The target is a glutathione peroxidase from Agaricomycetes, possibly just one domain of the protein, and the binder is a 119-residue nanobody.

Target sequence: MSAKDLVEKAIGGHQIAIFSKSYCPYCKRAKQLLKDNYPDATSVIYELDEMGEGSDIQAYLLQKTGQRTVPNVFIGQEHIGGCDDTVKAHSTKAIAPLLK

Starting nanobody: QVQLVESGGGLVQAGGSLRLSCAASGITSSFNLLGWYRQAPGKERELVAGIFVADGETYYADSVKGRFTISRDNAKNTVYLQMNSLKPEDTAVYYCAAIKKTLGSKHYWGQGTQVTVSS

Computed backbone of the complex, before any changes:
Amino acid sequence: MSAKDLVEKAIGGHQIAIFSKSYCPYCKRAKQLLKDNYPDATSVIYELDEMGEGSDIQAYLLQKTGQRTVPNVFIGQEHIGGCDDTVKAHSTKAIAPLLK
Amino acid sequence: QVQLVESGGGLVQAGGSLRLSCAASGITSSFNLLGWYRQAPGKERELVAGIFVADGETYYADSVKGRFTISRDNAKNTVYLQMNSLKPEDTAVYYCAAIKKTLGSKHYWGQGTQVTVSS
Repeated sequence: MSAKDLVEKAIGGHQIAIFSKSYCPYCKRAKQLLKDNYPDATSVIYELDEMGEGSDIQAYLLQKTGQRTVPNVFIGQEHIGGCDDTVKAHSTKAIAPLLK
Repeated sequence: QVQLVESGGGLVQAGGSLRLSCAASGITSSFNLLGWYRQAPGKERELVAGIFVADGETYYADSVKGRFTISRDNAKNTVYLQMNSLKPEDTAVYYCAAIKKTLGSKHYWGQGTQVTVSS
């Protein structure tokens, strides 16, 4: 399974998909915000630092979104961005509509 | 309004050089990436080189590192791709591209310029 297939299945199969690194404080903040505020949303988290495919996934995400960094957050199949983008989307009430 | 117009493609022998230009207007701080993708026959479009708009740092695909150099002249609203030590496998249509940071990420594409590297 290619990095493209893995990423697209994650995004297409879940309301929230988070590409993360386990040690990253911004990743932890984004994950906590979404868990606390949208606990019923279907979600998947990939810890890229713990996966053999991690660098290939990150390269594909860069190609797909223009974003090189983690967290890389998708909600309702839409690219949200990183931690600051996720916080902003939450504070402006933009996330709930994406979850239906 | 975003406009991306490529030029500089052509036929070149292996080992040769080409310089691609992209007239890129409408690129604001709301963009993540400005750069070059390529698509060879029968292959998917791939990111070759890019400039991150926020800090000006560059990215290169492993297949082109050390051979290609991306640069931007903000005064001329132009992005360049200097391609050295060209190989037949570099043969592709090269697209200037910009990715806007919006809900859903939006891609803007030029029409493409053909690069053909003969052995």

The site on the target runs from a helix end (Leu62 to Thr65) through a loop (Gly66 to Arg68) to a strand (Glu78 to Gly81), with helical residues such as Lys4, Asp85 and Leu98 around it. Numbering is sequential along each chain, not an antibody scheme. All structures and effects on binding are computed, and none has been measured. Every edit is to the nanobody, and each trial is compared with the working design, the best one up to that point.

## Trial 1: L33S, L103T, G104P

Together, L33S, L103T and G104P are predicted to be severely damaging. In the working design, Leu33 of CDR1 rests on the target's Gly66. In CDR3, Leu103 lies against the target's Ile80, and Gly104 forms a backbone-to-backbone hydrogen bond with its His79.

The variant cannot be placed reliably, so its contacts are unknown. Two leucines become small and polar while proline constrains the backbone, and any of these changes could matter.

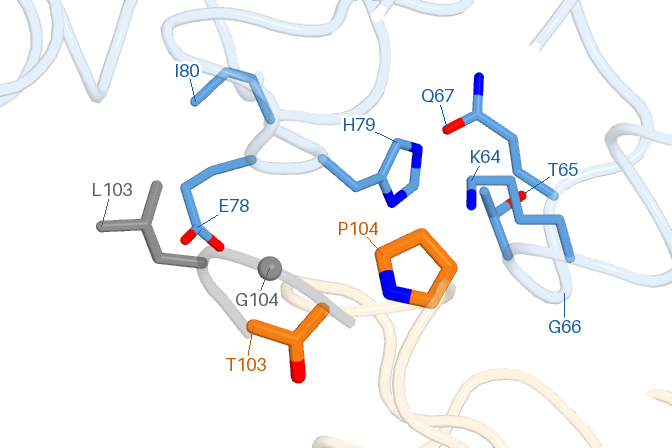
G104P and L103T laid onto the earlier pose near the target's His79 and Ile80, with old side chains gray, new ones orange and target residues blue. Throughout, dashed lines are the polar contacts of just the one model drawn; the description keeps to bonds found in a majority of the models.

## Trial 2: N32D, K101L

With N32D and K101L, predicted affinity is far lower. Asn32 of CDR1 touches the target's Gly66, and Lys101 of CDR3 forms a salt bridge with its Asp85. No dependable complex emerges. Adding an acid and removing a base near Asp85 is plausibly unfavorable, though the two effects cannot be separated.

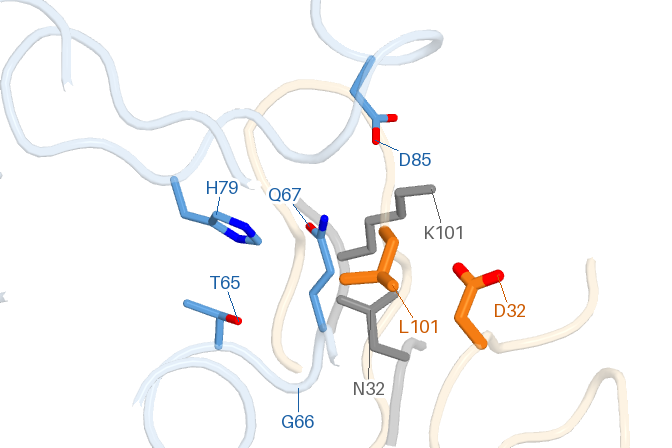
K101L and N32D with the target's Gly66, Gln67 and Asp85.

## Trial 3: F52N, Y59D, T102P

The variant carrying F52N, Y59D and T102P is predicted to bind more weakly. In CDR2, Phe52 lies against the target's Leu62 and Arg68, whereas Asn52 makes no lasting contact. Asp59 keeps tyrosine's contact with Leu62 and adds a salt bridge to Arg68. In CDR3, Thr102 only grazes the target's His79, while Pro102 meets Ile80 and Asp85.

The binder also gains backbone hydrogen bonds, from Leu103 to His79 and from Gly104 to Glu78, but loses the salt bridges from Asp55 to Arg68 and from Lys101 to Asp85. The gains apparently fail to cover the losses.

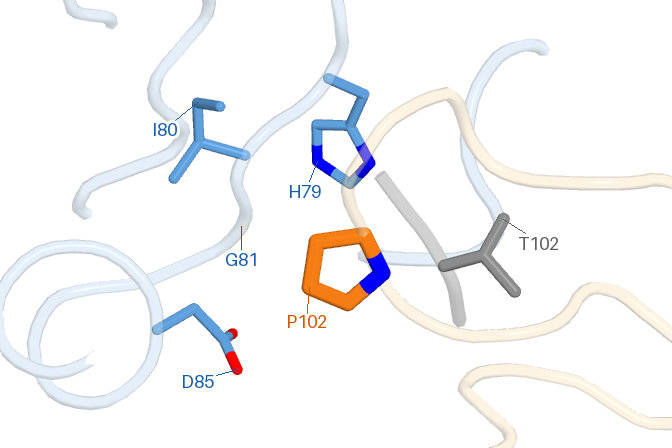
T102P beside the target's His79, Ile80, Gly81 and Asp85.

## Trial 4: F52Y, D55W, I99N

Combining F52Y, D55W and I99N is predicted to be highly deleterious, and the binding mode becomes uncertain. Tryptophan cannot reproduce the salt bridge from Asp55 of CDR2 to the target's Arg68. Asparagine puts a polar group where Ile99 of CDR3 covers the target's Thr65 and Gly66, and tyrosine adds a hydroxyl to the ring beside Leu62. Each is a possible cause.

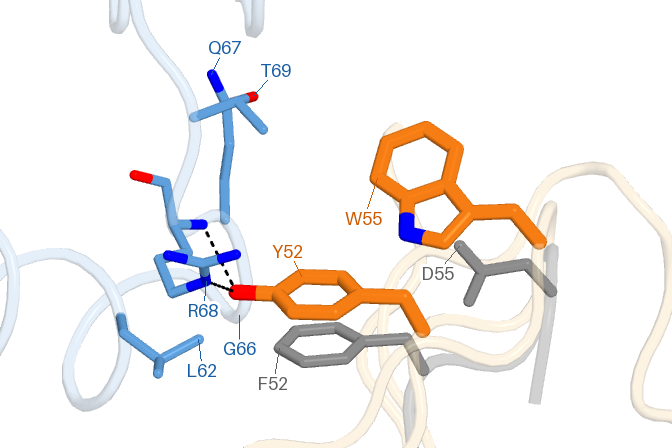
F52Y and D55W near the target's Leu62 and Arg68.

## Trial 5: L103M, G104A

Predicted affinity is much lower with L103M and G104A. Leu103 and Gly104 hold CDR3 against the target's Ile80 and His79, and no convincing arrangement replaces theirs. Methionine keeps the hydrophobic character but changes the shape, while alanine adds a methyl group and narrows the available backbone angles.

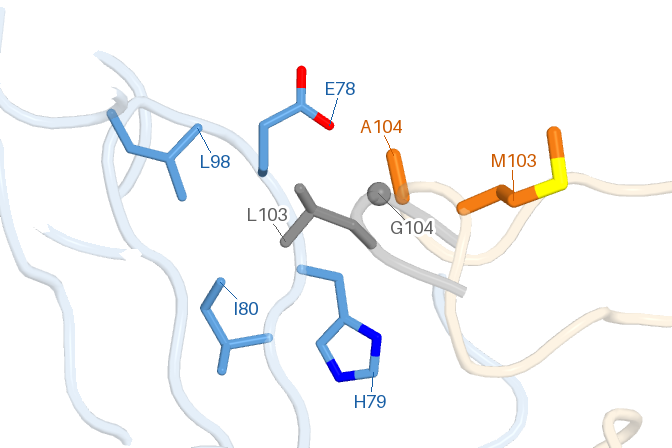
L103M and G104A laid onto the earlier pose by the target's His79, Ile80 and Leu98.

## Trial 6: G104S

On its own, G104S is predicted to be very damaging. The variant has no reliable placement, even though serine has the same backbone groups that let Gly104 bond to the target's His79. The likely explanation is that this position needs glycine's backbone freedom or has no room for a side chain. That also fits the proline and alanine variants.

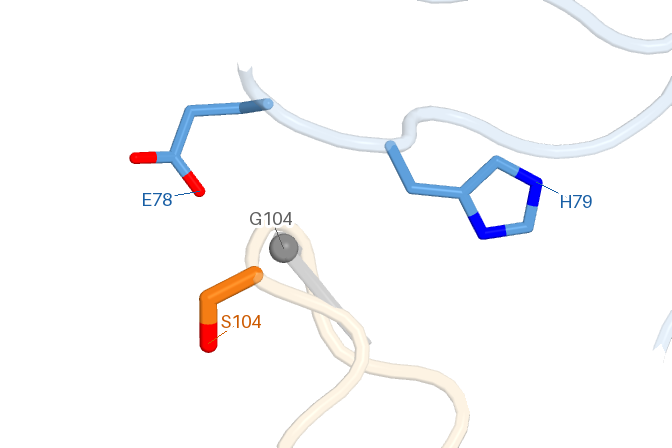
G104S next to the target's Glu78 and His79.

## Trial 7: N32R

N32R is predicted to be advantageous. Arg32 keeps asparagine's contact with the target's Gly66 and adds a salt bridge to Asp85. A long, positive side chain can lie along the loop and still reach the acid, which probably explains the gain. N32R joins the working design.

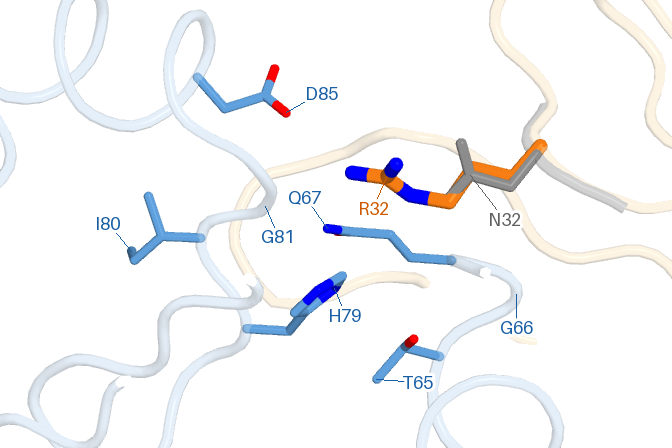
N32R with the target's Gly66, Gln67 and Asp85.

## Trial 8: F52H, Y59K

With F52H and Y59K, the nanobody is predicted to bind far more weakly. Phe52 and Tyr59 both present rings to the target's Leu62, and the variant finds no well-defined position. Histidine is smaller and more polar than phenylalanine, and lysine brings a positive charge near the target's Arg68. Either could unsettle this patch.

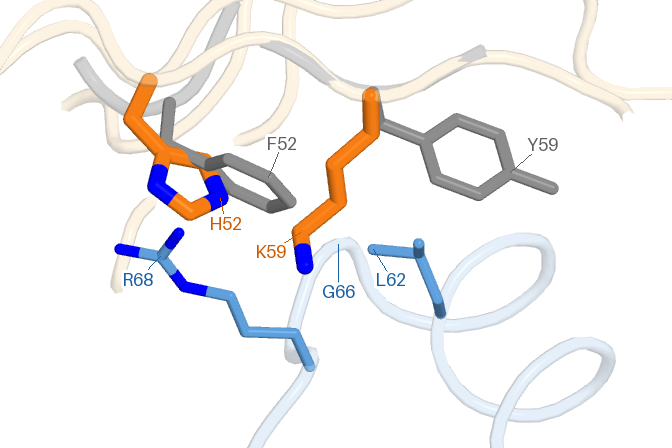
Y59K and F52H laid onto the earlier pose near the target's Leu62 and Arg68.

## Trial 9: K100R, L103I

The CDR3 pair K100R and L103I gives higher predicted affinity. Neither lysine nor arginine at 100 holds a lasting contact with the target. Leu103, which in the working design now leans on the target's Leu98, gives way to an isoleucine against Glu78 and Ile80.

The branched side chain may seat the loop better on the strand, although an indirect effect of Arg100 cannot be excluded. Both edits are carried forward.

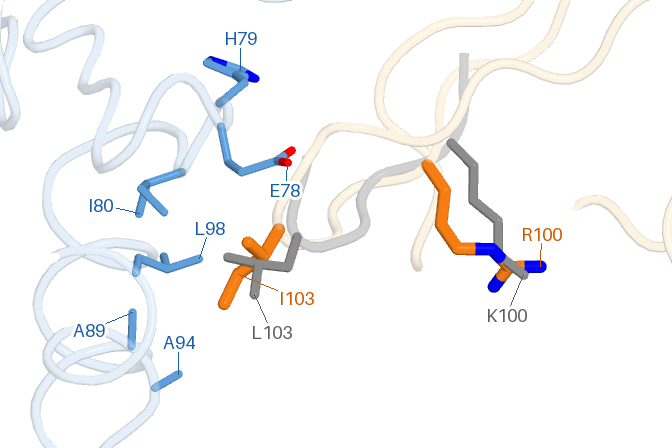
L103I and K100R with the target's Glu78, Ile80 and Leu98.

## Trial 10: F52Y, G104R

F52Y with G104R is predicted to be strongly deleterious, leaving no trustworthy complex. Arginine is a very large replacement for the glycine that bonds to the target's His79, where even serine is predicted to be damaging. That could account for the whole result, so little can be learned about tyrosine beside the target's Leu62 and Arg68.

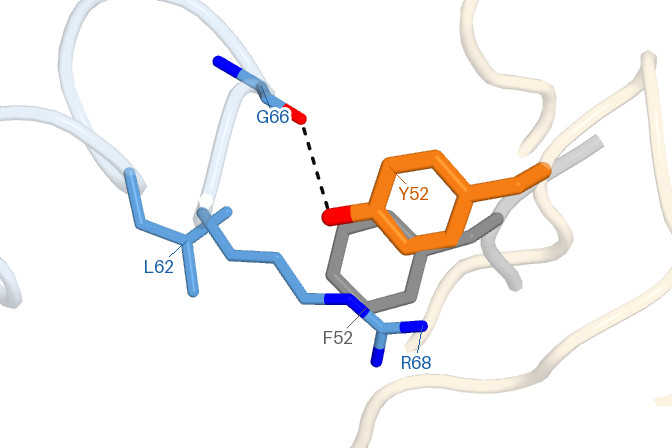
F52Y beside the target's Leu62, Gly66 and Arg68.

## Trial 11: E57Y, I103M

After E57Y and I103M, predicted affinity is much lower. Glu57 of CDR2 starts out in a salt bridge with the target's Arg68 but by now only brushes it, while Ile103 sits against Glu78 and Ile80.

The variant's placement is unresolved. Flexible methionine may fit the strand poorly, or tyrosine may disturb CDR2. Methionine at 103 also appears in trial 5, but is never tested alone.

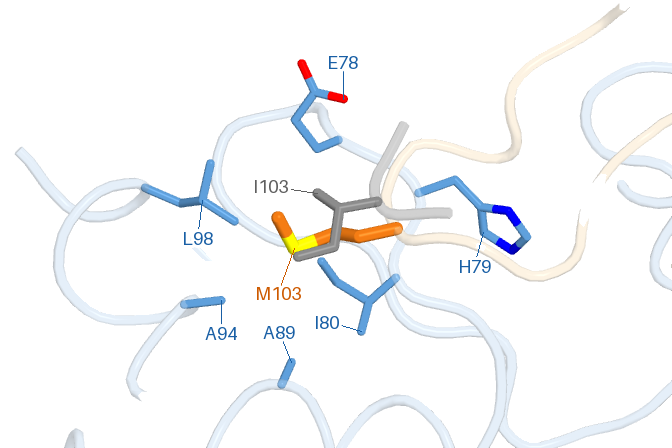
I103M near the target's Glu78, Ile80 and Leu98.

## Trial 12: S105T

S105T is predicted to be neutral. Ser105 of CDR3 touches the target's His79 and hydrogen bonds to it. Threonine preserves both interactions and also reaches the target's Thr65, presumably through its extra methyl group. The added contact brings no clear benefit, and the working design keeps serine.

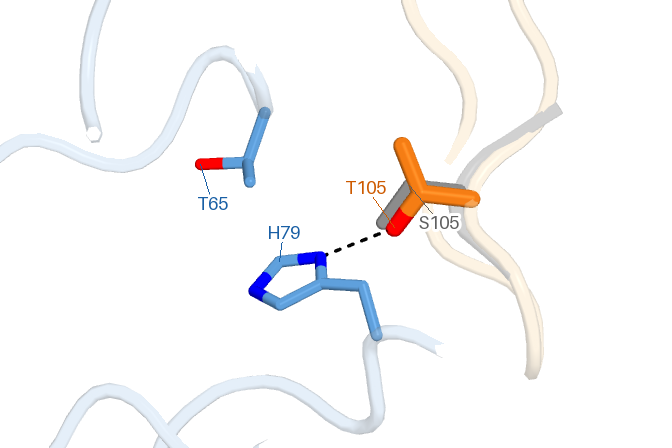
S105T with the target's Thr65 and His79.

## Trial 13: Y59S, T102M, S105T

With Y59S, T102M and S105T, the nanobody is predicted to bind more tightly. Ser59 keeps only a trace of tyrosine's contact with the target's Leu62, and Met102 grazes His79 just as threonine does. Thr105 again bonds to His79 and touches Thr65.

The contacts do not explain the gain. Since S105T alone is predicted to be neutral, the benefit presumably involves one of the other edits or the combination. All three enter the working design.

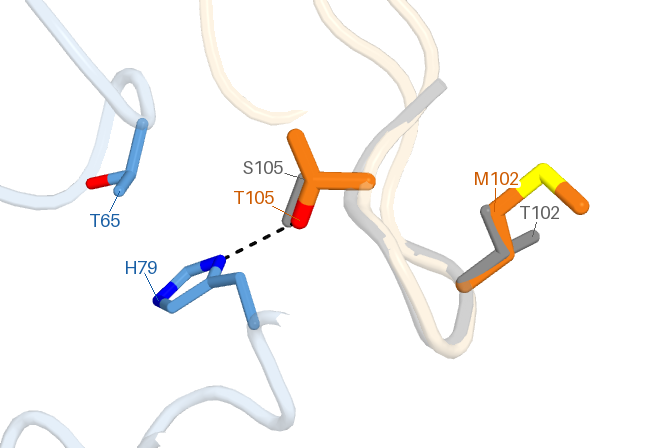
S105T and T102M by the target's Thr65 and His79.

## Trial 14: F52Y, I99T, T105S

Making F52Y, I99T and T105S together is predicted to be severely damaging, and no clear binding mode remains. Ile99 and Thr105 both touch the target's Thr65, so these edits remove nonpolar surface there, while Phe52 gains a hydroxyl near Leu62 and Arg68. Serine at 105 is accommodated in earlier designs, which makes the other two edits likelier causes.

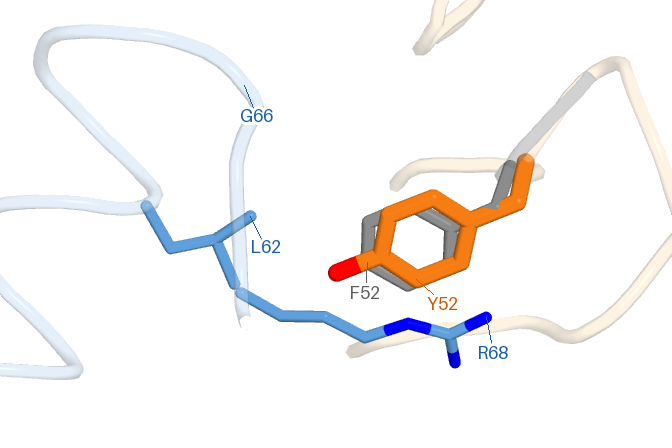
F52Y laid onto the earlier pose by the target's Leu62, Gly66 and Arg68.

## Trial 15: R32N

The reversion R32N lowers predicted affinity. Arg32 now lies along the target's Gly66 and Gln67 and bridges to Asp85, whereas Asn32 keeps only the Gly66 contact. This mirrors trial 7 in a different background and supports the value of arginine's reach and charge. Arg32 stays.

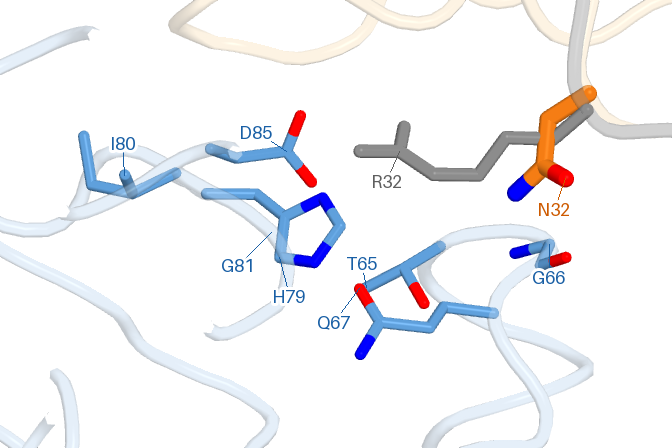
R32N with the target's Gly66, Gln67 and Asp85.

## Trial 16: R32I, L33A, F52Y

The combination of R32I, L33A and F52Y is predicted to bind much more weakly. Isoleucine cannot form Arg32's salt bridge to the target's Asp85, and alanine offers less surface than Leu33 to Gly66. The variant cannot be positioned with any certainty. Every variant with Tyr52 fares this poorly, but each carries other suspect edits, so the hydroxyl's own cost is unknown.

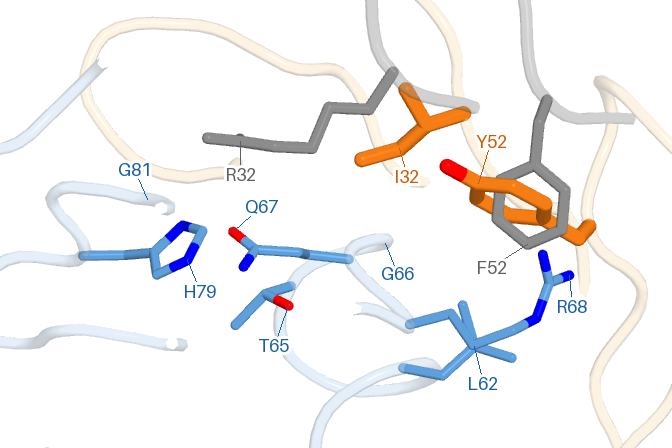
R32I and F52Y near the target's Leu62, Gly66, Gln67 and Arg68.

## Trial 17: T105L

T105L is predicted to be deleterious. Leucine keeps threonine's contacts with the target's Thr65 and His79 and adds Lys64, but gives up the hydrogen bond to His79. The binder's Arg32 also loses touch with Gln67. Since serine and threonine perform alike here, a small side chain with a hydroxyl seems to matter more than extra nonpolar contact.

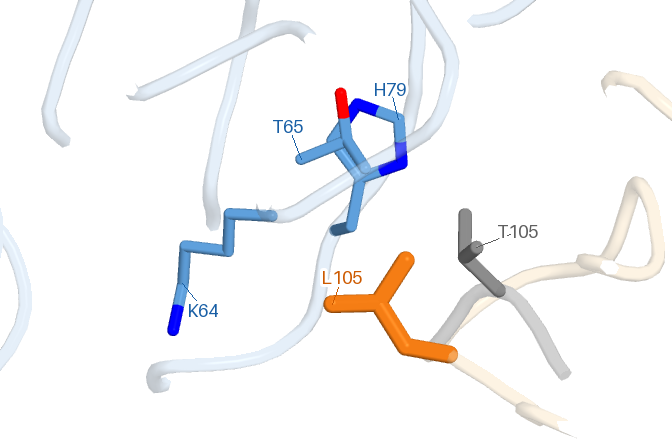
T105L among the target's Lys64, Thr65 and His79.

## The resulting design

The best design comes from trial 13 and carries N32R, Y59S, K100R, T102M, L103I and S105T. It is predicted to bind much more tightly than the start, with a confidently modelled interface.

Its sequence: QVQLVESGGGLVQAGGSLRLSCAASGITSSFRLLGWYRQAPGKERELVAGIFVADGETSYADSVKGRFTISRDNAKNTVYLQMNSLKPEDTAVYYCAAIRKMIGTKHYWGQGTQVTVSS

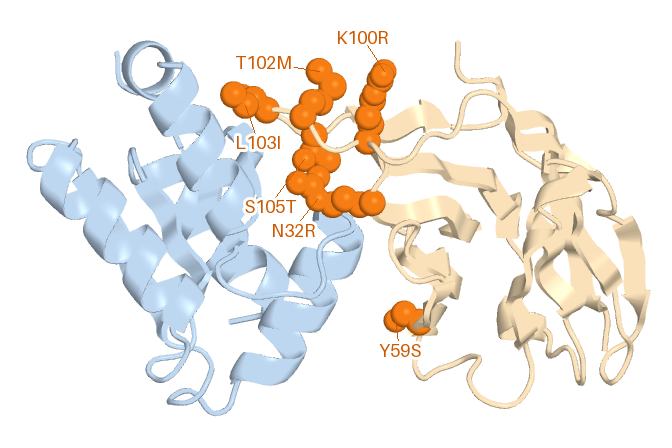
The whole final complex, with the target pale blue, the binder pale orange and side chains that differ from the start as orange spheres.

## What this target wants

Along the target's strand, the predictions favor a closely fitted CDR3, with glycine at 104 for the backbone bond to His79 and serine or threonine at 105 to hydrogen bond to the same residue. Isoleucine at 103 suits Ile80, though it is only tested with K100R. At the target's loop, they favor arginine at 32, reaching across Gly66 and Gln67 to Asp85.

The best design also keeps nonpolar Leu33 on the target's Gly66, Ile99 on Thr65 and Phe52 on Leu62 and Arg68, with acidic Asp55 bridging to Arg68. These are changed only in groups, so their individual importance is less certain. Other anchors go untested: framework residues Tyr37 and Leu47 bond to the target's Gln63, Glu44 pairs with Lys4, and His107 of CDR3 bonds to the Lys64 backbone.

The predictions argue most directly against adding a side chain at 104, replacing the hydroxyl at 105 with nonpolar bulk, or giving up Arg32. More tentatively, they disfavor methionine at 103 and smaller or more polar residues at 33, 52 and 99.